# Nanobody substitutions at the strand and loop surface of VP5

A phenylalanine on a strand near the N-terminus of VP5, a protein from Microviridae, sits among other nonpolar side chains in a site bordered by loops with exposed backbone. The binder designed against this site is a nanobody (VHH).

Target sequence: MTLKFYSFHDAITNGYSSPFLQQNRAQAIRTAKWKANESKLQEIEDISLVELGDFNTETGEMFGAKPNQLCKLVDLKETYNAKS

Starting nanobody: ELQLVESGGGLVQAGGSLTVSCAASGFTLGDFLMGWSRQAPGKERELVAGIDSLGEIVYADTVKGRFTISRDNAKNTLYLQMNSLKPEDTAMYYCARWDYEVETGKVKTYWGQGTQVTVSG

Co-folded model of the target and the binder:
């Protein structure tokens, strides 16, 4: 069985968070959406969700690839005040 | 210096329980993808459990429901609670940290020295 591993990329520092695991992109985007909605806008305005590679759950081996940006966290943040 | 030191292994009877620990030094354990792998004699190393920096957990199918991974960030220590042990769980258990190196696009894995778990009966 293979999982994917992901990171949050900060475009200002060019830094990557430690990898986290999800079964697929949709679940990774859900995680990123939760983080975006818990954060202030200025904390996430330069943060993207990136896909980095595969994690083999049988062997514990990771296989890295070139970072693939999936989305920006600002695009996932919900605006509740706009609906009043 | 980065170190991973496992302890708590030993001999236990089938159906019993055991907890192994991994003390980390040189880094903050809770900031990284950490886990346990095991290797039985004559077999390939296999994943047992992982916990990432966000607290998401993965288990191998063979241990799901019997083993629990956890961490204590104040003690910088990773745990594996093993219940309902079977002879098939006999192996050297290794603590691991998985890193991704952006500059090379490569993964690097840091391993501890291992702690032996032997399940008899």
């Amino acid at each position: 069985m293979t999982l994917k591993f992901y990171s949050f990329h900060d475009a200002i520092t060019n830094g990557y968070s430690s990898p986290f695991l999800q079964q697929n992109r949709a679940q990774a985007i859900r995680t990123a959406k939760w983080k975006a909605n818990e954060s202030k806008l200025q904390e996430i305005e330069d943060i993207s969700l990136v896909e980095l590679g595969d994690f083999n759950t049988e062997t514990g081996e990771m296989f890295g690839a070139k970072p693939n940006q999936l989305c920006k966290l600002v695009d996932l943040k919900e605006t509740y005040n706009a609906k009043s | 210096e980065l170190q991973l030191v496992e302890s708590g292994g030993g001999l236990v009877q089938a159906g019993g329980s055991l907890t192994v620990s991994c003390a980390a030094s040189g880094f903050t354990l809770g900031d990284f993808l950490m886990g346990w792998s095991r290797q039985a004699p004559g077999k390939e190393r296999e994943l047992v459990a992982g916990i990432d920096s966000l607290g998401e957990i993965v288990y191998a199918d063979t241990v799901k429901g019997r083993f629990t991974i956890s961490r204590d960030n104040a003690k910088n220590t990773l745990y594996l609670q093993m219940n309902s042990l079977k002879p098939e769980d006999t192996a050297m258990y290794y603590c691991a940290r998985w890193d991704y190196e952006v500059e090379t696009g490569k993964v690097k894995t840091y391993w501890g020295q291992g702690t032996q778990v032997t399940v008899s009966g």

All structures and outcomes here are computed, and none is confirmed by experiment. Numbering is sequential along each chain and follows no antibody scheme.

At the start, CDR1 lies against target S18, L21 and M62, and CDR2 against target L3, F20 and L21. Framework L47 and CDR3 W98 share the patch around target F55 and G60, while the rest of CDR3 reaches target F5, Y16, L52 and the stretch from M62 to P67. Each step alters the parent sequence, meaning the best nanobody so far.

## Step 1: G105Y

G105 in CDR3 only grazes target G64 and A65. With tyrosine in its place, the design comes out ahead in the prediction and becomes the parent sequence. The ring lies against target A65, K66 and P67, and binder V107 gains contact with target F5. The benefit probably comes from covering loop surface that glycine leaves bare.

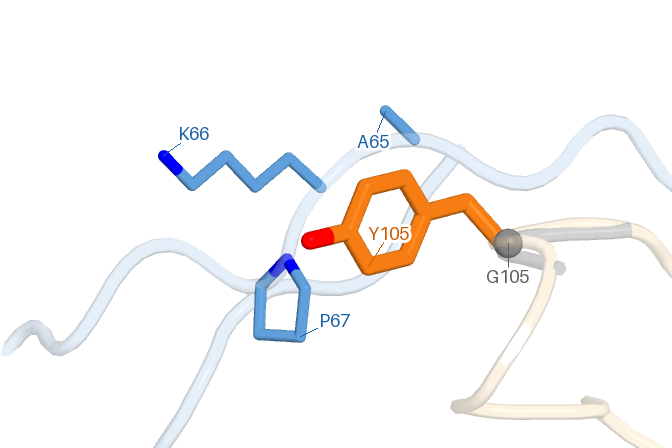
G105Y, with the old residue in gray, the new side chain in orange and target A65, K66 and P67 in blue. Dashes in these pictures mark polar contacts in a single prediction; only those that persist from model to model count as bonds in the text.

## Step 2: Y100V

Y100 in CDR3 rests against target F5, L52, G64 and P67 and hydrogen-bonds to the backbone of target A65. Valine here ranks far lower and is dropped. It touches target F5, P19 and L52 but loses G64, P67 and the hydrogen bond, apparently being too short to span both the strands and the loop.

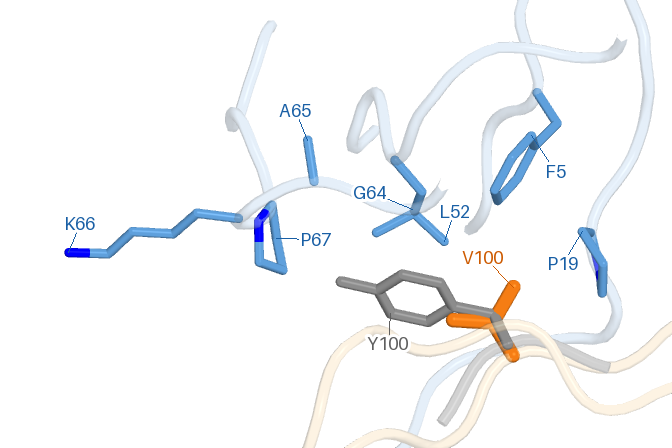
Y100V among target F5, P19, L52 and G64 to P67.

## Step 3: Y100I and V102Y

Isoleucine replaces Y100, with its bond to target A65, while tyrosine replaces V102, the CDR3 residue on target Y16. The pair is computed to be strongly unfavorable and is not kept. I100 makes the same reduced contacts as valine, and Y102 stays on target Y16. Lost reach at position 100 is a likely cause, though this step does not isolate it.

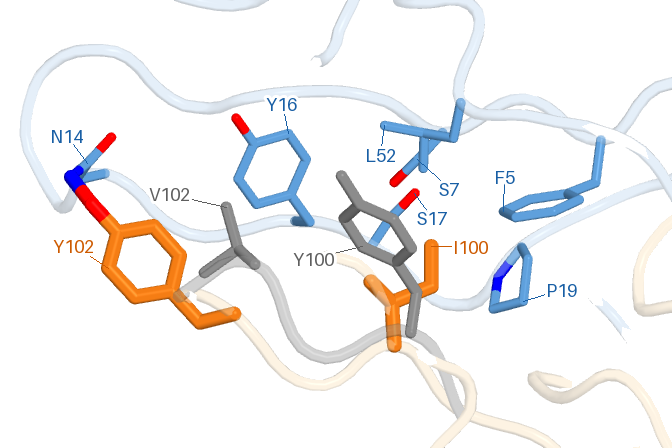
Y100I and V102Y near target F5, Y16, P19 and L52.

## Step 4: L54D

L54 in CDR2 leans on target F20. The aspartate variant comes out far behind in the prediction, so leucine stays. Its position on the target is too uncertain to assign contacts. A plausible explanation is that a carboxylate beside a phenyl ring gives up water without finding a polar partner.

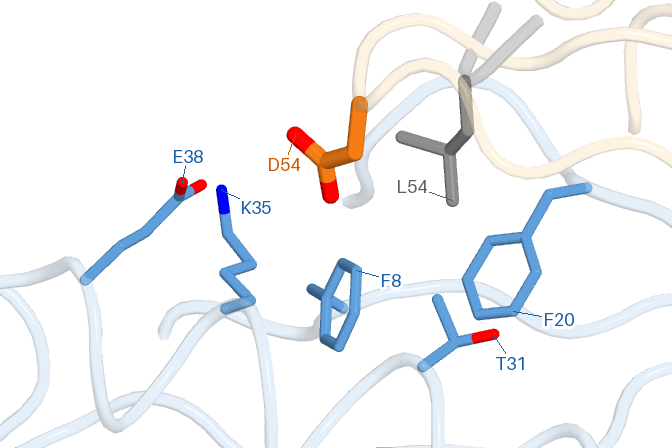
L54D with target F8, F20, T31, K35 and E38.

## Step 5: F32E, Y100V, V102I and Y105L

F32 in CDR1 just brushes target S18, whereas the three CDR3 residues cover target F5, Y16, L52 and the A65 loop. Changing all four ranks far lower, and the parent sequence stands. No reliable complex emerges. Y100V is costly alone and could be enough to explain this, so the result says little about the others.

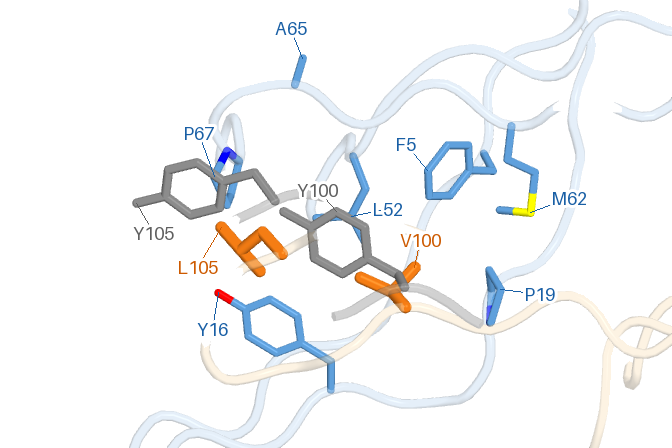
Y100V and Y105L near target F5, Y16, L52, A65 and P67.

## Step 6: S53T and Y100A

S53 in CDR2, in faint contact with target S18 and P19, becomes threonine, and Y100, between target F5 and P67, becomes alanine. The combination is computed to be very unfavorable and is discarded. The binding geometry is left unresolved. Removal of the ring is the likelier cause, given how valine fares.

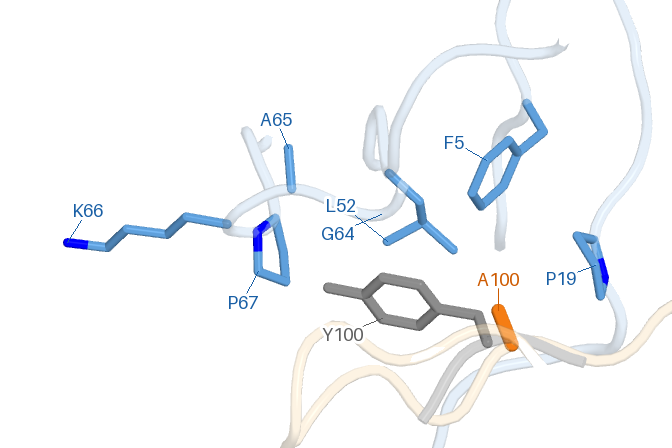
Y100A with target F5, P19, L52 and G64 to P67.

## Step 7: F32E

F32, which hardly reaches target S18, now changes to glutamate alone. This ranks higher and is carried forward. E32 hydrogen-bonds to target S18, suggesting that this polar edge suits an acceptor better than a loosely engaged ring. Step 5 includes the same substitution, showing how a group can conceal a useful member.

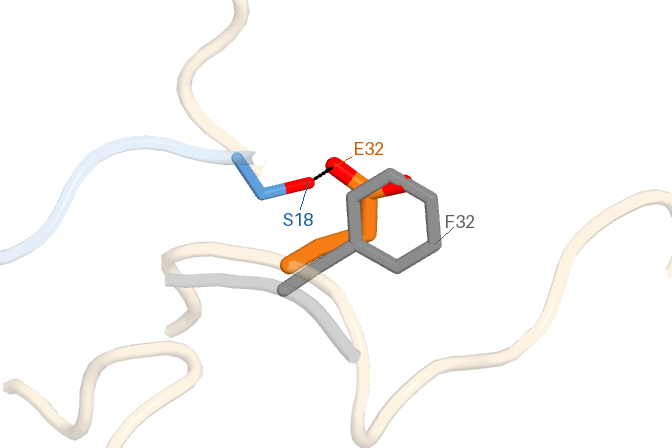
F32E beside target S18.

## Step 8: Y100F and Y105G

Y100, bonded to the target A65 backbone, loses its hydroxyl, and Y105, lying on target A65 to P67, reverts to glycine. The variant comes out far behind in the prediction, and both tyrosines stay. F100 retains target F5, L52 and G64 but loses P67 and the hydrogen bond. G105 merely skims target G64, and binder L33 leaves target M62. Both substitutions reduce contact with the same loop, so the cost cannot be assigned to the hydroxyl alone.

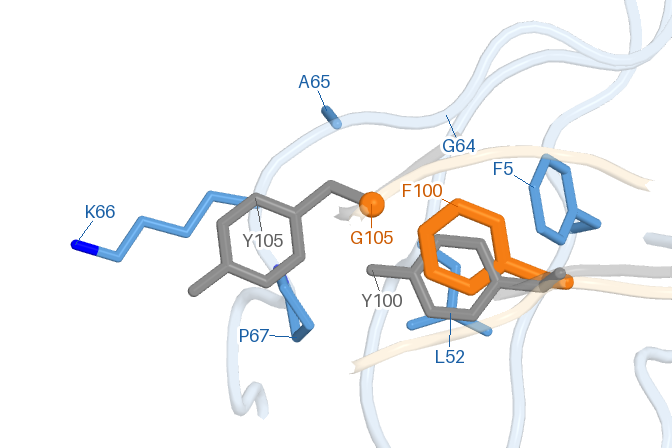
Y100F and Y105G against target F5, L52 and G64 to P67.

## Step 9: V102Y

V102, on target Y16, becomes tyrosine with no other change. The design ranks about level with the parent sequence, which is retained. Y102 keeps target Y16, adds target L52 and hydrogen-bonds to the target S17 backbone, while binder L33 loses target P19. The added contacts bring no clear gain, but this tolerance points to Y100I as the liability in step 3.

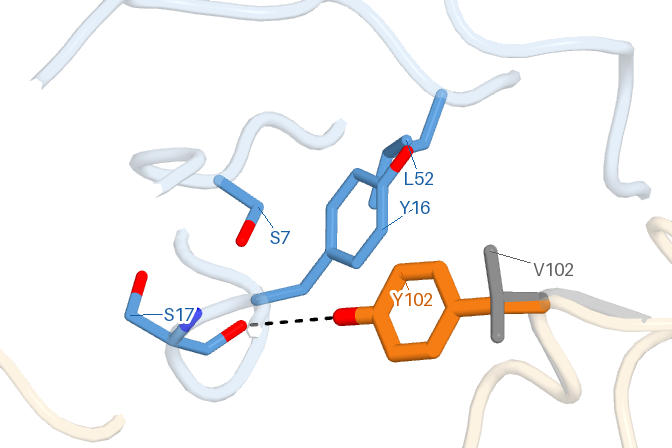
V102Y with target S7, Y16, S17 and L52.

## Step 10: L54V, V58T, Y100R and Y105V

In CDR2, L54 touches target F20 and V58 touches target L3 and T57; in CDR3, both tyrosines meet the target A65 loop. Replacing all four is computed to be strongly unfavorable, and none is kept. The resulting placement is unreliable. Smaller side chains at 54 and 105, added polarity at 58 and a charge near target F5 could all contribute.

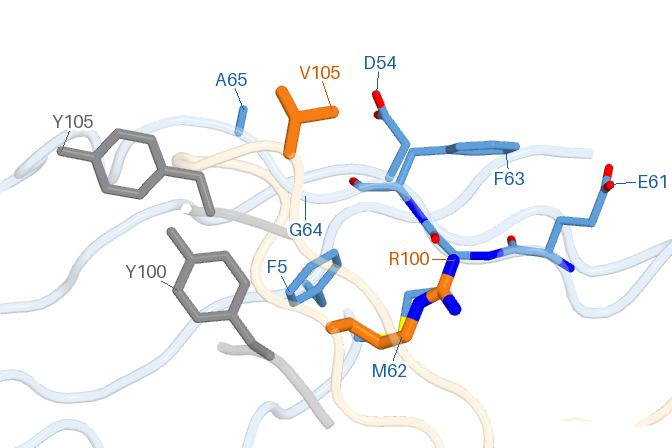
Y100R and Y105V, laid onto the earlier design's pose, near target F5 and E61 to A65.

## Step 11: Y105I

Y105 covers target A65, K66 and P67. Isoleucine comes out roughly even in the prediction, so tyrosine remains. I105 holds target A65 and K66, binder V102 picks up target P67, and binder L33 trades target M62 for F55. Position 105 seems to need nonpolar bulk more than an aromatic ring.

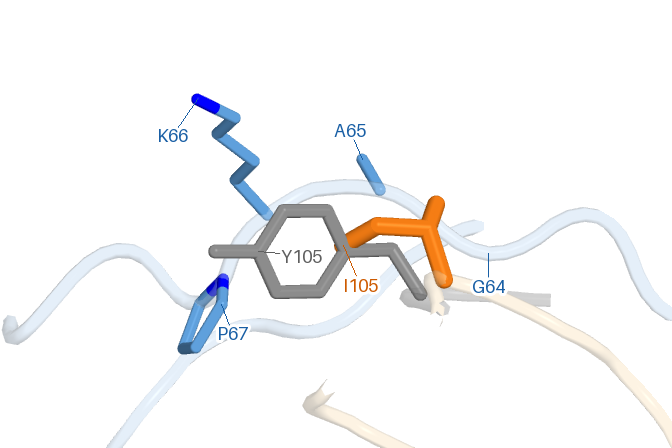
Y105I along target G64 to P67.

## Step 12: Y100W

Tryptophan replaces Y100, which bridges target F5 and L52 to the A65 loop. The substitution is computed to be about neutral and is not adopted. W100 touches target F5, Y16, L52 and P67 and preserves the bond to the A65 backbone, while binder Y105 gains a main-chain bond to that same residue. Like tyrosine, tryptophan combines a large ring with a hydrogen-bond donor, which probably explains the tolerance.

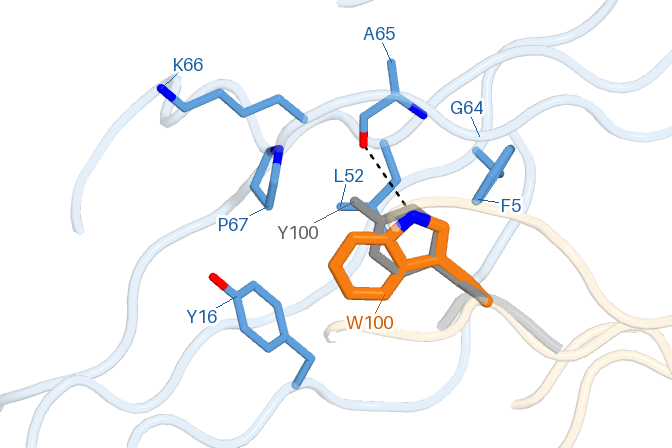
Y100W among target F5, Y16, L52, A65 and P67.

## Step 13: Y100T

The same tyrosine, spanning from target F5 to P67, becomes threonine. This ranks far lower and is set aside. T100 reaches only target F5. Binder V102 picks up target L52 and P67, and binder L33 shifts from target M62 to F55. A hydroxyl on so short a side chain apparently cannot reach the loop backbone.

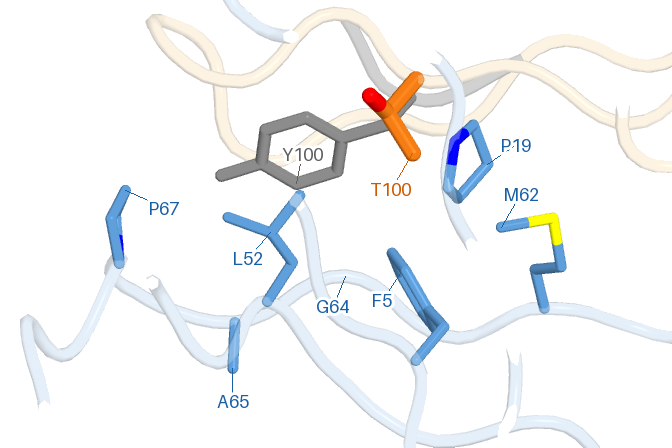
Y100T with target F5, L52, M62, A65 and P67.

## Step 14: D31I and E56N

D31 in CDR1 hydrogen-bonds through its backbone to target S18, and E56 in CDR2 sits at the fringe of target L21 and Q22. The double substitution comes out ahead in the prediction and becomes the parent sequence. I31 loses that bond, but N56 bonds to the target L21 backbone. Binder S53 settles against target S18 and bonds to the P19 backbone, and binder Y105 gains a main-chain bond with target A65. The richer bonding may explain the gain, though neither substitution can be credited alone.

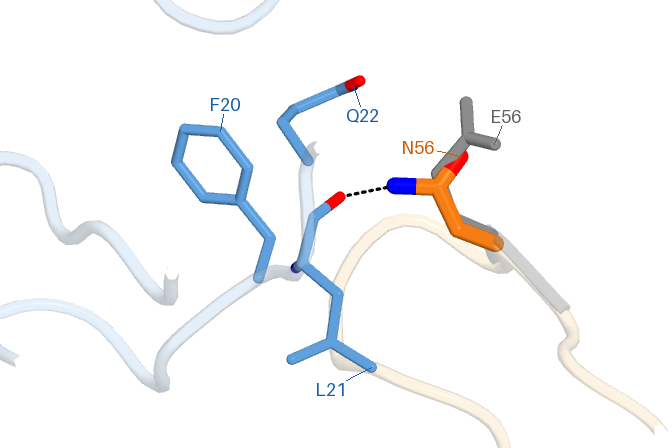
E56N beside target F20, L21 and Q22.

## Step 15: S53T and Y100T

Threonine replaces both S53, now bonded to the backbone of target S18 and P19, and Y100, which lies on target F5, L52 and G64. The pair is computed to be very unfavorable and is dropped. There is no dependable structure to inspect. Y100T carries a large penalty by itself, leaving the effect of S53T unknown.

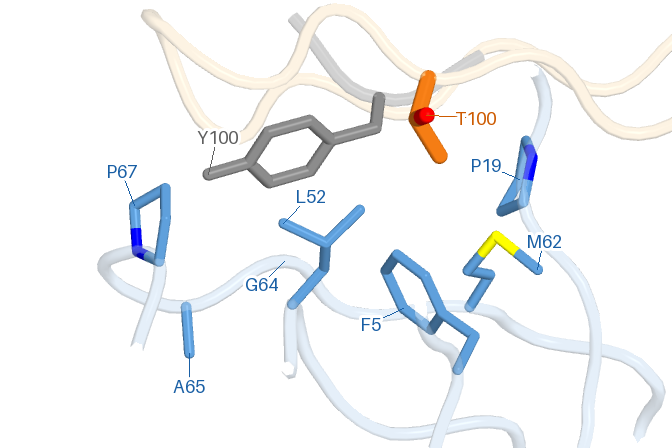
Y100T near target F5, P19, L52, G64 and A65.

## Step 16: Y100R and Y105N

Both tyrosines hydrogen-bond to target A65, with Y100 also on target F5 and Y105 on target K66 and P67. With arginine and asparagine, the design ranks far lower, and the parent sequence holds. The prediction settles on no clear arrangement. Both newcomers can donate hydrogen bonds, but they probably make poor replacements for the rings' nonpolar surface.

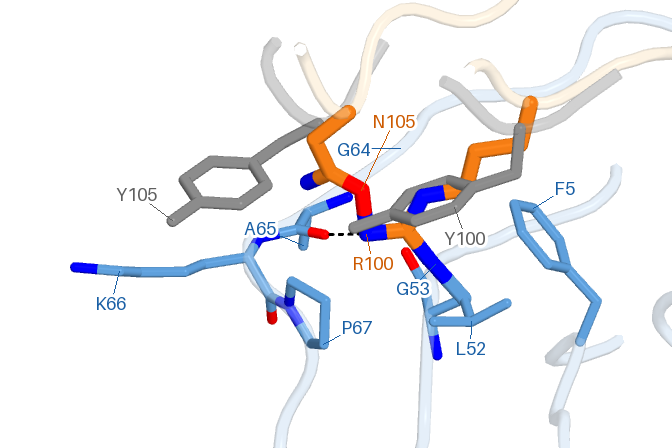
Y100R and Y105N with target F5, L52 and G64 to P67.

## Step 17: D52F and L54F

Binder D52 and L54 in CDR2 both touch target F20, and D52 also bonds to the target L21 backbone. Two phenylalanines come out behind in the prediction and are not kept. F52 meets target L21, F55 and M62 without the hydrogen bond, and F54 meets target F8 and F20. Binder S53 gains target F20, while binder L33 loses target L21. The extra nonpolar contact may fail to repay the lost bond.

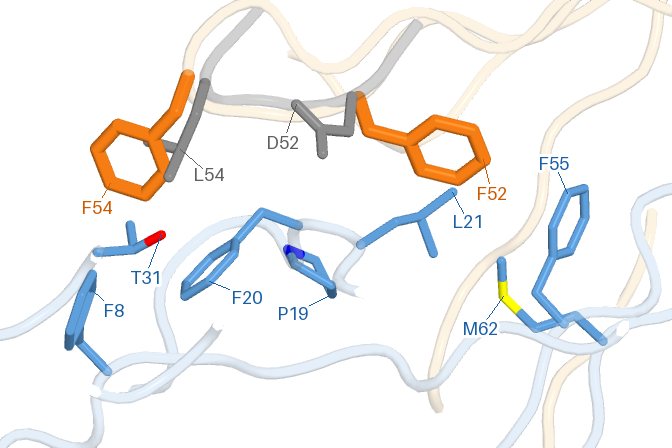
D52F and L54F among target F8, F20, L21, F55 and M62.

## Step 18: I31D and D52T

I31, scarcely in contact with target S18, returns to aspartate, and D52, bonded to target L21, becomes threonine. The variant ranks lower and is discarded. D31 regains its backbone bond to target S18, but T52 touches target F20 and L21 without a hydrogen bond, and binder S53 loses bonds to target S18 and P19. As in step 17, losing the aspartate's bond is a plausible but unisolated cause.

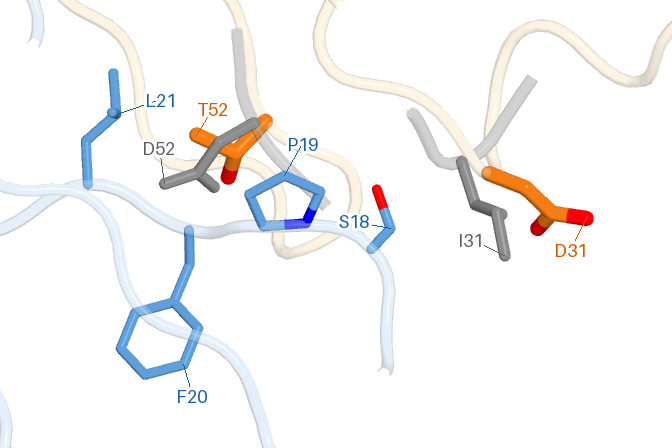
D52T and I31D along target S18 to L21.

## Step 19: T28P, I31N, E101R and V102P

T28 in CDR1 and E101 in CDR3 have no persistent target partner, I31 grazes target S18, and V102 rests on target Y16. Together the four substitutions are computed to be favorable and are adopted. N31 bonds through its backbone to target S18, P102 keeps target Y16, and binder S53 adds a main-chain bond with target P19. P28 and R101 find no lasting contact. The prolines may steady the loops, but the contacts do not show which change matters.

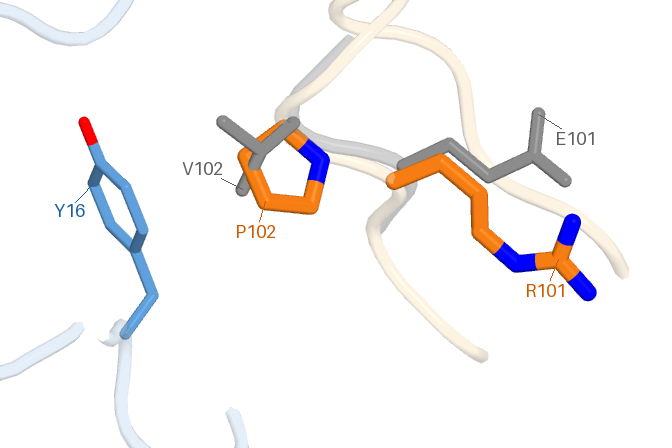
V102P and E101R with target Y16.

## The resulting nanobody

The step 19 design is the best overall and ranks far higher than the start, with a confidently predicted interface. It carries T28P, D31N, F32E, E56N, E101R, V102P and G105Y.

Final sequence: ELQLVESGGGLVQAGGSLTVSCAASGFPLGNELMGWSRQAPGKERELVAGIDSLGNIVYADTVKGRFTISRDNAKNTLYLQMNSLKPEDTAMYYCARWDYRPETYKVKTYWGQGTQVTVSG

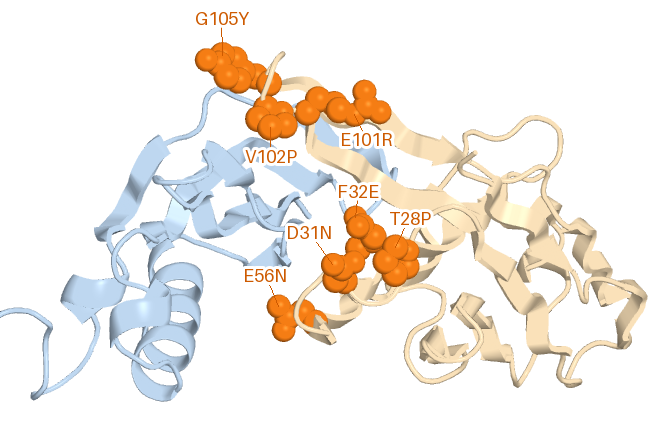
The whole final complex, with the target in pale blue, the binder in pale orange and side chains that differ from the start as orange spheres.

## What VP5 wants from a binder

Above all, the predictions favor a large aromatic side chain with a hydrogen-bond donor at binder position 100. Tyrosine or tryptophan covers target F5 and L52 while reaching the A65 backbone. Position 105 benefits from bulk against the same loop, with tyrosine and isoleucine about equal, and position 102 accepts varied side chains on target Y16.

Along target S18 to L21, the favored designs use polar binder residues: glutamate at 32, aspartate at 52 and serine at 53, though only the first is tested alone. They also keep leucine at 54 against target F20. Binder L33, L47, W98 and V107 cover the nonpolar surface around target F55 and M62, but are never varied.

The predictions argue against short or branched side chains at 100, glycine at 105 and aspartate at 54. On the weaker evidence of combined substitutions, they also disfavor arginine at 100 and giving up the hydrogen bond at 52 for more nonpolar contact.